Minibinder substitutions against a Gaiella occulta LuxR-family protein

The binder covered a largely hydrophobic patch of β-strands, and the loops around it, on a LuxR-family regulatory protein from Gaiella occulta. The first two helices of the 68-residue minibinder lay across this surface. Nothing here was measured; all structures and outcomes were computed.

Target sequence: MHGDIDRLVPVIVVSGELTIAGWSVGAEELTGLPRREVEGKACWDVLRLRRADGKAICAAECAVHQRALAGTCAIESRALLRPDVAGGREVSVVTMPLDAGSSRMVAHVLIPAPAPGMDGEQAVALSPRQLEVLRHLEAGLATKEIAGELGLSPHTVRNHVQSILRALGVPTRARAINRARSLGLL

Starting binder: SKRLSMMRQYLQLFRKYRGNYDVAESIAWVFFQNYKALKSHDPEIIAAFEEMVDLAREAGIDPEELRR

The predicted pose of the binder on its target:
């Protein structure tokens, strides 16, 4: 049903009994905990989220989970993972009901804070030519099509794409579009 | 209805996170899983579905890929 969770974003699916029923690739990467090790375990014992003031968010009686089972989404900002999971990294948690046929589950999307060393505001500046290339990428044009539109060789367009990836600090074209949108460049 | 209220909450969440493609895509994915499971003919739920499709497309997310 929800079993093919190959998303790079950390997504956790929790049963009505507070057990982990789904654990995305992104959740494995964020926590260092493989799906096999957490599946079927109590979500509150695995995650142990805390607020910045040290107050526990995760508990065996989770109000957020119960409200989600009743159909109410929630956002918890600035939750902290336990110190032995990703160094206690700060996340925001978006909680959504997930109806799966005859049962209701709860989906949590964890949005990690920027990693240390990627501090603060990034002053990303793209040249007018880079912005032109990026807009064509967003429109779905292939390298050859972009080259034709801009009067450039395909090789030159690939070089512009690589420069855009470096400037935005991302490894792929799809992530460059996403990053640029989040930064207001598109 | 309770289901309509839920679907509208996903739309609000999508708008809040539309600047973050990966998160927005995950919200839309949850929406479409719930819509598929619901199998609703309610015109208001269908209208909410059509709104999410439009929002996803505006954000560069292919709604047909998420619905499979």
């Amino acid at each position: 049903m929800h079993g093919d969770i190959d998303r790079l974003v950390p997504v956790i699916v929790v049963s009505g009994e507070l057990t982990i029923a789904g654990w995305s690739v992104g959740a494995e990467e964020l926590t260092g905990l493989p799906r096999r090790e957490v599946e079927g375990k109590a979500c509150w014992d695995v995650l142990r989220l805390r607020r910045a003031d040290g107050k526990a968010i995760c508990a065996a009686e989770c109000a957020v989970h119960q409200r989600a089972l009743a159909g109410t989404c929630a956002i918890e900002s600035r939750a902290l993972l336990r110190p032995d999971v990703a160094g206690g990294r700060e996340v925001s948690v978006v909680t959504m009901p997930l109806d799966a046929g005859s049962s209701r589950m709860v989906a949590h999307v964890l949005i990690p804070a920027p990693a240390p060393g990627m501090d603060g505001e990034q002053a990303v500046a793209l040249s007018p030519r880079q912005l032109e290339v990026l807009r064509h990428l967003e429109a779905g044009l292939a390298t050859k099509e972009i080259a034709g539109e801009l009067g450039l060789s395909p090789h030159t367009v690939r070089n512009h794409v690589q420069s855009i990836l470096r400037a935005l600090g991302v490894p792929t074209r799809a992530r460059a579009i996403n990053r640029a949108r989040s930064l207001g460049l598109l | 209805s309770k289901r309509l209220s839920m679907m509208r909450q996903y739309l609000q969440l999508f708008r809040k996170y539309r600047g973050n493609y990966d998160v927005a895509e995950s919200i839309a994915w949850v929406f479409f899983q719930n819509y598929k499971a619901l199998k609703s003919h309610d015109p208001e739920i269908i209208a909410a579905f059509e709104e999410m499709v439009d929002l996803a497309r505006e954000a560069g997310i292919d709604p047909e890929e998420l619905r499979r």

Each candidate was built on and compared with the reference, the best design up to that point. All substitutions were in the binder.

Candidate 1 carried L13Y/A59L. Leu13 in helix 1 rested on target Cys73, Ile75, Val94 and Met96; Ala59 in helix 3 had no steady contact. The variant was predicted to perform worse than the reference. Tyr13 kept those neighbors and hydrogen-bonded to the target's Ala74 backbone, but the binder shifted, perhaps to accommodate the larger ring.

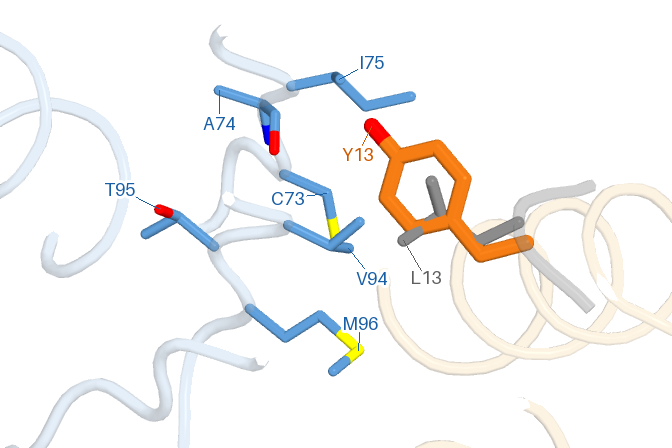
L13Y, with the old side chain gray, the new one orange and target residues, including Cys73, Ile75, Val94 and Met96, blue. Each close-up shows one of several predicted models, with close polar atoms joined by dashes; the text counts only contacts that most of the models share.

Candidate 2 carried N20T/W29E. Loop residue Asn20 grazed target Ile111, and Trp29 in helix 2 lay against target Arg7. This binder was expected to stick far worse than the reference. It could not be placed reliably. A possible charge pair with Arg7 may have been a poor replacement for the broad indole surface.

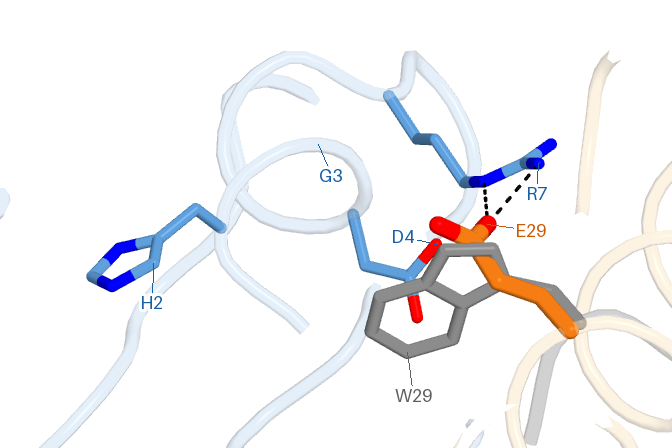
W29E beside target His2, Asp4 and Arg7.

Candidate 3 carried L13E/V30Q. Leu13 and Val30 approached target Met96 from different helices. Together, the substitutions appeared to strongly disfavor predicted binding. No dependable complex emerged, plausibly because burying polar groups on a hydrophobic patch costs them their hydration.

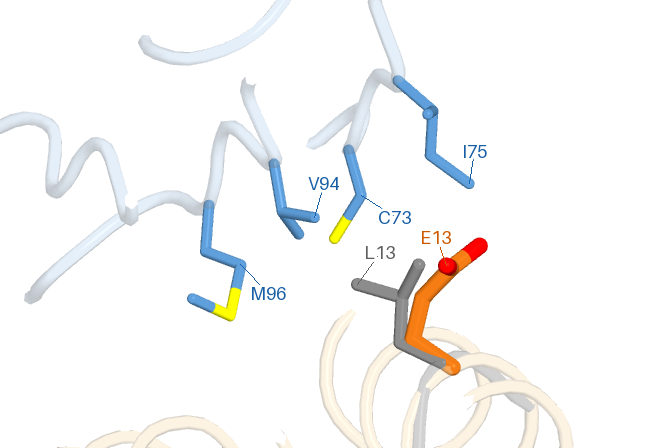
L13E laid onto the earlier design's pose, with target Cys73, Ile75, Val94 and Met96.

Candidate 4 carried Y21F/N34D, both in helix 2. Tyr21 had no regular partner, while Asn34 touched target Leu98 and hydrogen-bonded to the Pro97 and Asp99 backbone. Computed performance fell far below the reference. The binding geometry was uncertain; aspartate lacks the amide donor and may have been repelled by target Asp99.

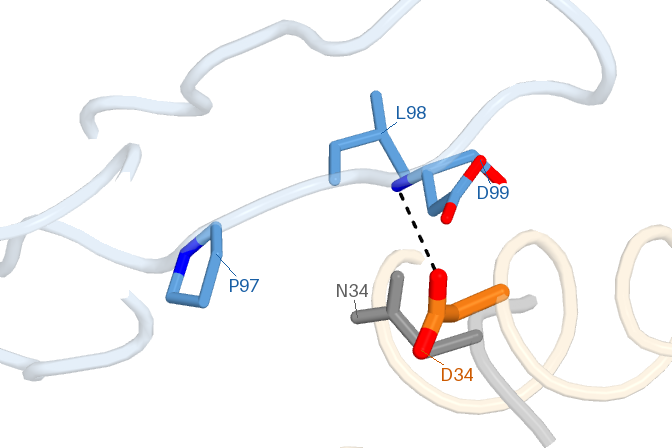
N34D beside target Pro97, Leu98 and Asp99.

Candidate 5 carried Y21F/E25S. Of the two old residues, only Glu25 engaged the target, through a salt bridge with Arg7. Predicted binding was weaker than the reference's. The binder shifted, Phe21 found no partner and Ser25 hardly reached Arg7, making the lost charge pair the likelier cause.

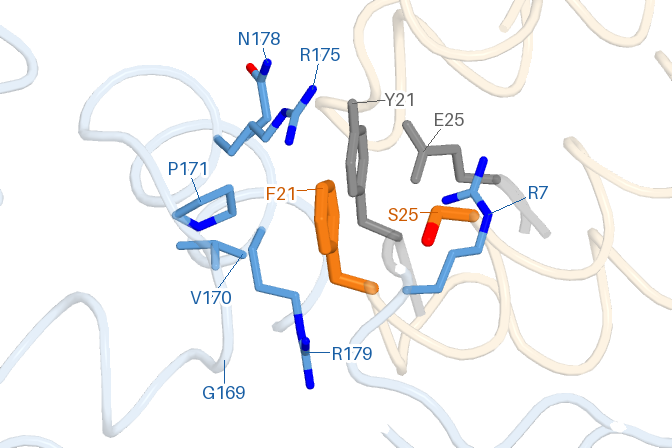
Y21F/E25S with target Arg7, Pro171, Arg175 and neighbors.

Candidate 6 carried R3V/N34L. Arg3, early in helix 1, had no lasting contact; Asn34 bonded to the target backbone on either side of Leu98. The pair appeared to heavily disfavor modelled binding. No reliable placement was found, possibly because leucine put nonpolar bulk against polar backbone groups.

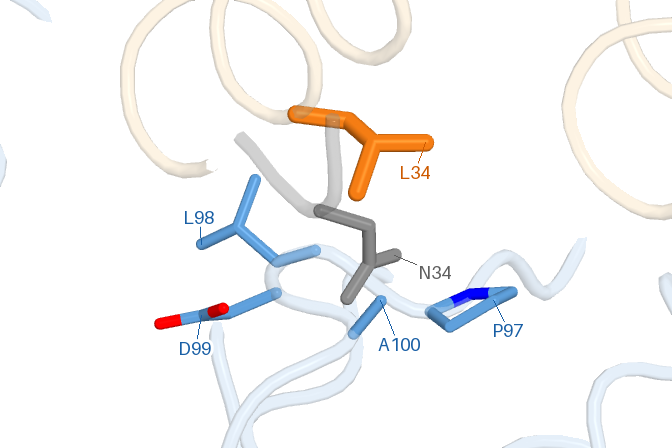
N34L beside target Pro97 through Ala100.

Candidate 7 carried I27Q/A59R. Ile27 in helix 2 leaned on target Met96, and Ala59 lay outside the interface. The variant was predicted to perform far worse than the reference. Its contacts could not be assigned, but a polar amide probably suited the methionine poorly.

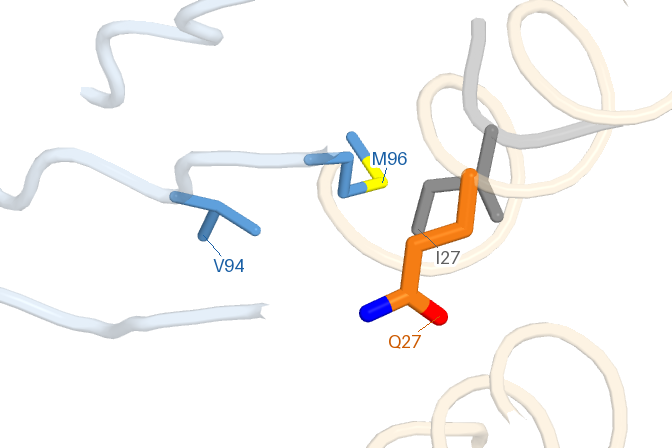
I27Q beside target Val94 and Met96.

Candidate 8 carried Q9E/A37G. Gln9 in helix 1 hydrogen-bonded to the backbone of target Gly71 and Cys73; Ala37 in helix 2 brushed target Asp99 and Gly101. This binder was expected to stick less well than the reference. Glu9 still touched Cys73 but lost both bonds, and Gly37 lost contact, although the shifted binder gained a salt bridge from Glu65 to target Arg158. Glutamate's lack of a donor and glycine's flexibility could both have contributed.

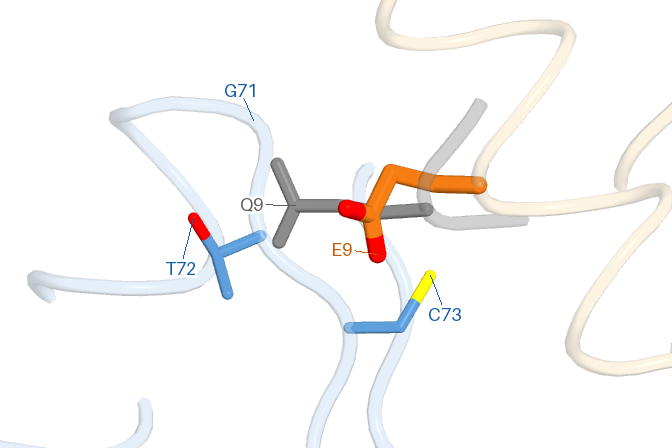
Q9E beside target Gly71, Thr72 and Cys73.

Candidate 9 carried M6Q/I27V. Met6 in helix 1 covered target Gly71 and Pro97, while Ile27 met target Met96. Jointly, the changes appeared to disfavor predicted binding. Gln6 kept Pro97 and hydrogen-bonded to target Arg104, and Val27 still reached Met96. The new bond may not have repaid the reduced hydrophobic surface.

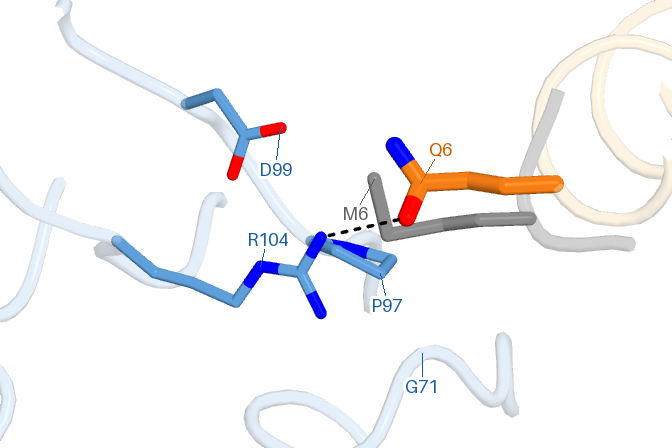
M6Q among target Gly71, Pro97, Asp99 and Arg104.

Candidate 10 carried Q9W/W29E. Gln9 held the target's loop backbone at Gly71 and Cys73, and Trp29 covered target Arg7. Modelled performance was far worse than the reference's. As in candidate 2, no trustworthy arrangement emerged, casting suspicion on the shared W29E, though Trp9 might also have crowded the loop.

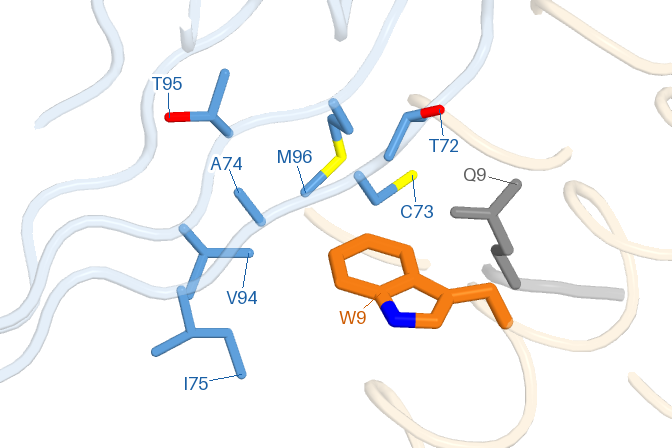
Q9W near target Thr72 through Ile75 and Val94 through Met96.

Candidate 11 carried R3D/A59R. Neither old residue touched the target consistently. This binder was predicted to stick better and became the reference. Asp3 formed a salt bridge with target Arg104, a plausible source of the gain, while Arg59 made no steady contact. The binder also shifted: Lys2 and Met6 reached target Thr72, Gln9 moved its backbone bonding to target Ala74, and Tyr10 left target Cys73. Tolerance of A59R here pointed to I27Q as the problem in candidate 7.

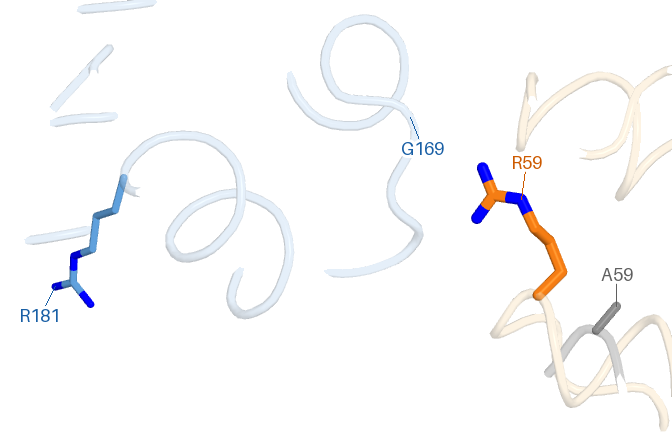
A59R with target Gly169 and Arg181.

Candidate 12 carried D22E/Q33E, both in helix 2. Asp22 touched target Val9, and Gln33 touched target Leu98. In combination, they appeared to disfavor computed binding. Both glutamates kept those partners, but the binder slid back toward its earlier contacts, losing target Thr72 and the Arg104 salt bridge. The local contacts did not explain the shift.

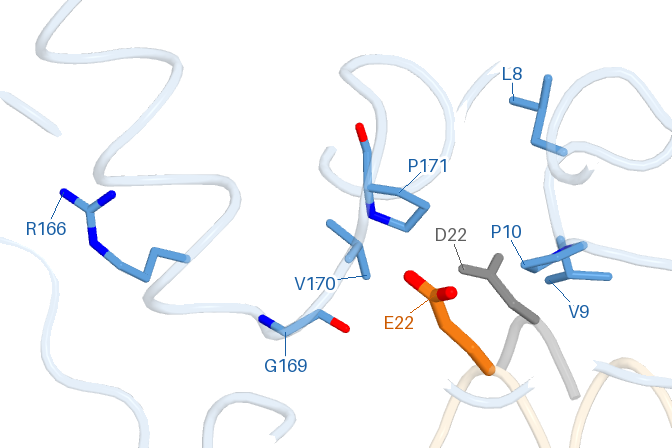
D22E near target Leu8, Val9, Pro10 and Arg166.

Candidate 13 carried Q9E/N34R. Gln9 bonded to the target backbone at Ala74, and Asn34 at Pro97 and Asp99. The variant was predicted to perform far worse than the reference. It had no well-defined placement. Since Q9E had accompanied a milder loss in candidate 8, arginine's bulk may have added to the damage.

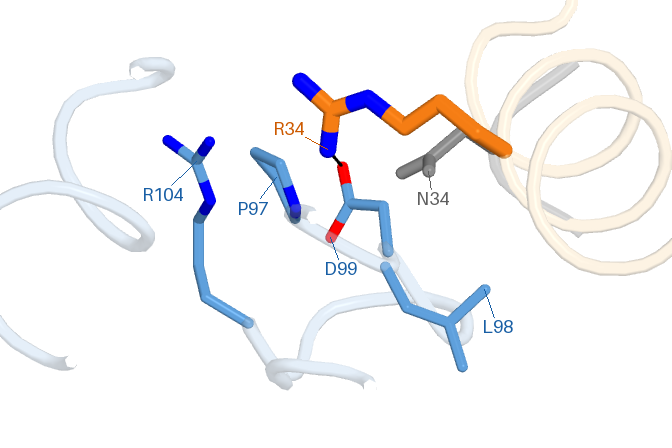
N34R beside target Pro97, Leu98, Asp99 and Arg104.

Candidate 14 carried S26A/N34S. Ser26, in helix 2, sat against target Val109; Asn34 still held the backbone around target Leu98. This binder was expected to stick far better and became the reference. Ala26 lightly touched target Arg7, Val9, Val11 and Val109, while Ser34 kept Leu98 without the backbone bonds. Trp29 gained contact with target Arg7 and Val30 with Leu98, though Asp3 lost its salt bridge. Smaller side chains may have let the helix settle closer, with alanine suiting the valines, but neither substitution was tested alone.

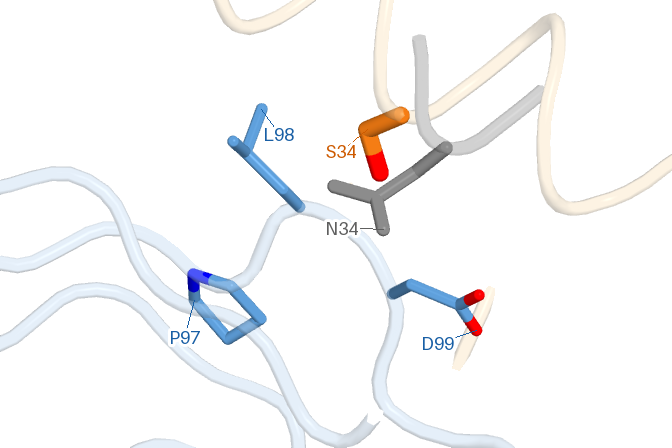
N34S beside target Pro97, Leu98 and Asp99.

Candidate 15 carried A26G/A37S. Ala26 skimmed the target's valines, and Ala37 rested on target Asp99. The pair appeared to strongly disfavor predicted binding. Gly26 only grazed target Val9 and Val109, whereas Ser37 added contact with target Ala100 and a bond to the Gly101 backbone. Losing a methyl group and some helix stability at position 26 may have outweighed those additions.

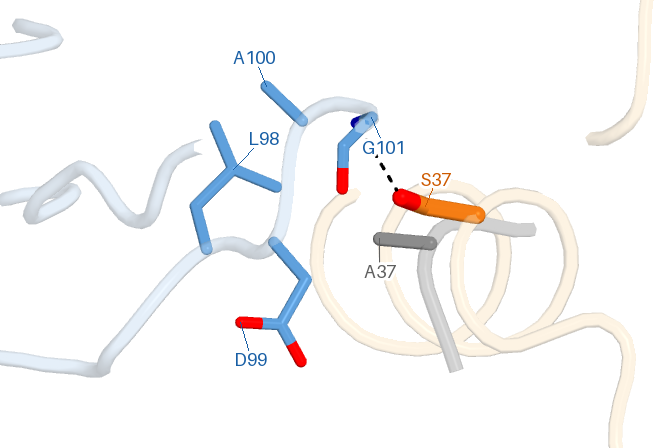
A37S beside target Leu98 through Gly101.

Candidate 16 carried Q9E/E25R. Gln9 bonded to the target's Ala74 backbone, and Glu25 paired with target Arg7. Computed performance was far below the reference's. In the shifted complex, Glu9 and Arg25 bonded to the target backbone at Cys73 and Asp4, respectively, and Trp29 left Arg7 for target Met1. Repulsion between the two arginines was a likely contributor.

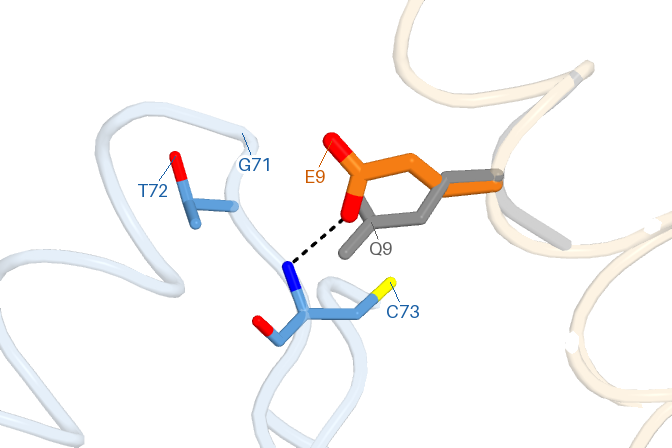
Q9E with the old binder laid onto the new pose, beside target Gly71, Thr72 and Cys73.

Candidate 17 carried D3S/I27E. Asp3 scarcely reached target Thr72, while Ile27 remained on target Met96. Predicted binding was far weaker than the reference's. No reliable complex resulted, echoing candidate 7 and suggesting that position 27 needed a hydrophobic side chain.

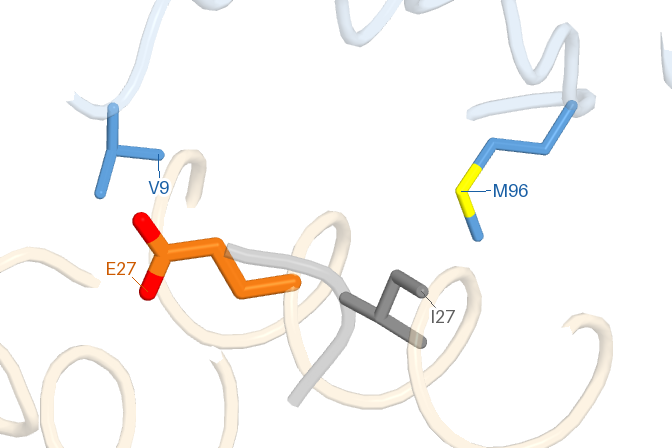
I27E near target Val9 and Met96.

Candidate 14 was the best design overall. It carried R3D/S26A/N34S/A59R, had a confidently modelled interface and was predicted to bind far better than the start.

Final binder: SKDLSMMRQYLQLFRKYRGNYDVAEAIAWVFFQSYKALKSHDPEIIAAFEEMVDLARERGIDPEELRR

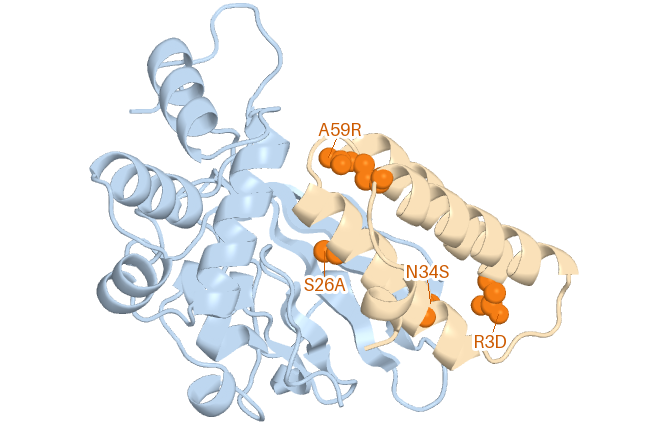
The final complex, with the target pale blue, the binder pale orange and side chains differing from the start as orange spheres.

The predictions favored hydrophobic cover for the target's strands: binder Tyr10, Ile27 and Val30 on target Met96, Leu13 on target Val94, and Tyr17 and Val23 on target Ile111, although positions 10, 17 and 23 were never varied. At the edges, they favored a neutral glutamine at binder position 9 to bond with the loop backbone, and acidic Glu25 with aromatic Trp29 to hold target Arg7. Small residues fared best at binder positions 26 and 34, as alanine and serine, and Asp3 with Arg59 helped as a pair.

Because substitutions always came in pairs, individual preferences remained inferences. The predictions argued against polar or charged groups at binder positions 13, 27 and 30, bulky or charged ones at 34, glutamate at 9 or 29, arginine at 25 and glycine in helix 2. An extra hydrogen bond was no assurance of better predicted binding when hydrophobic fit was disturbed.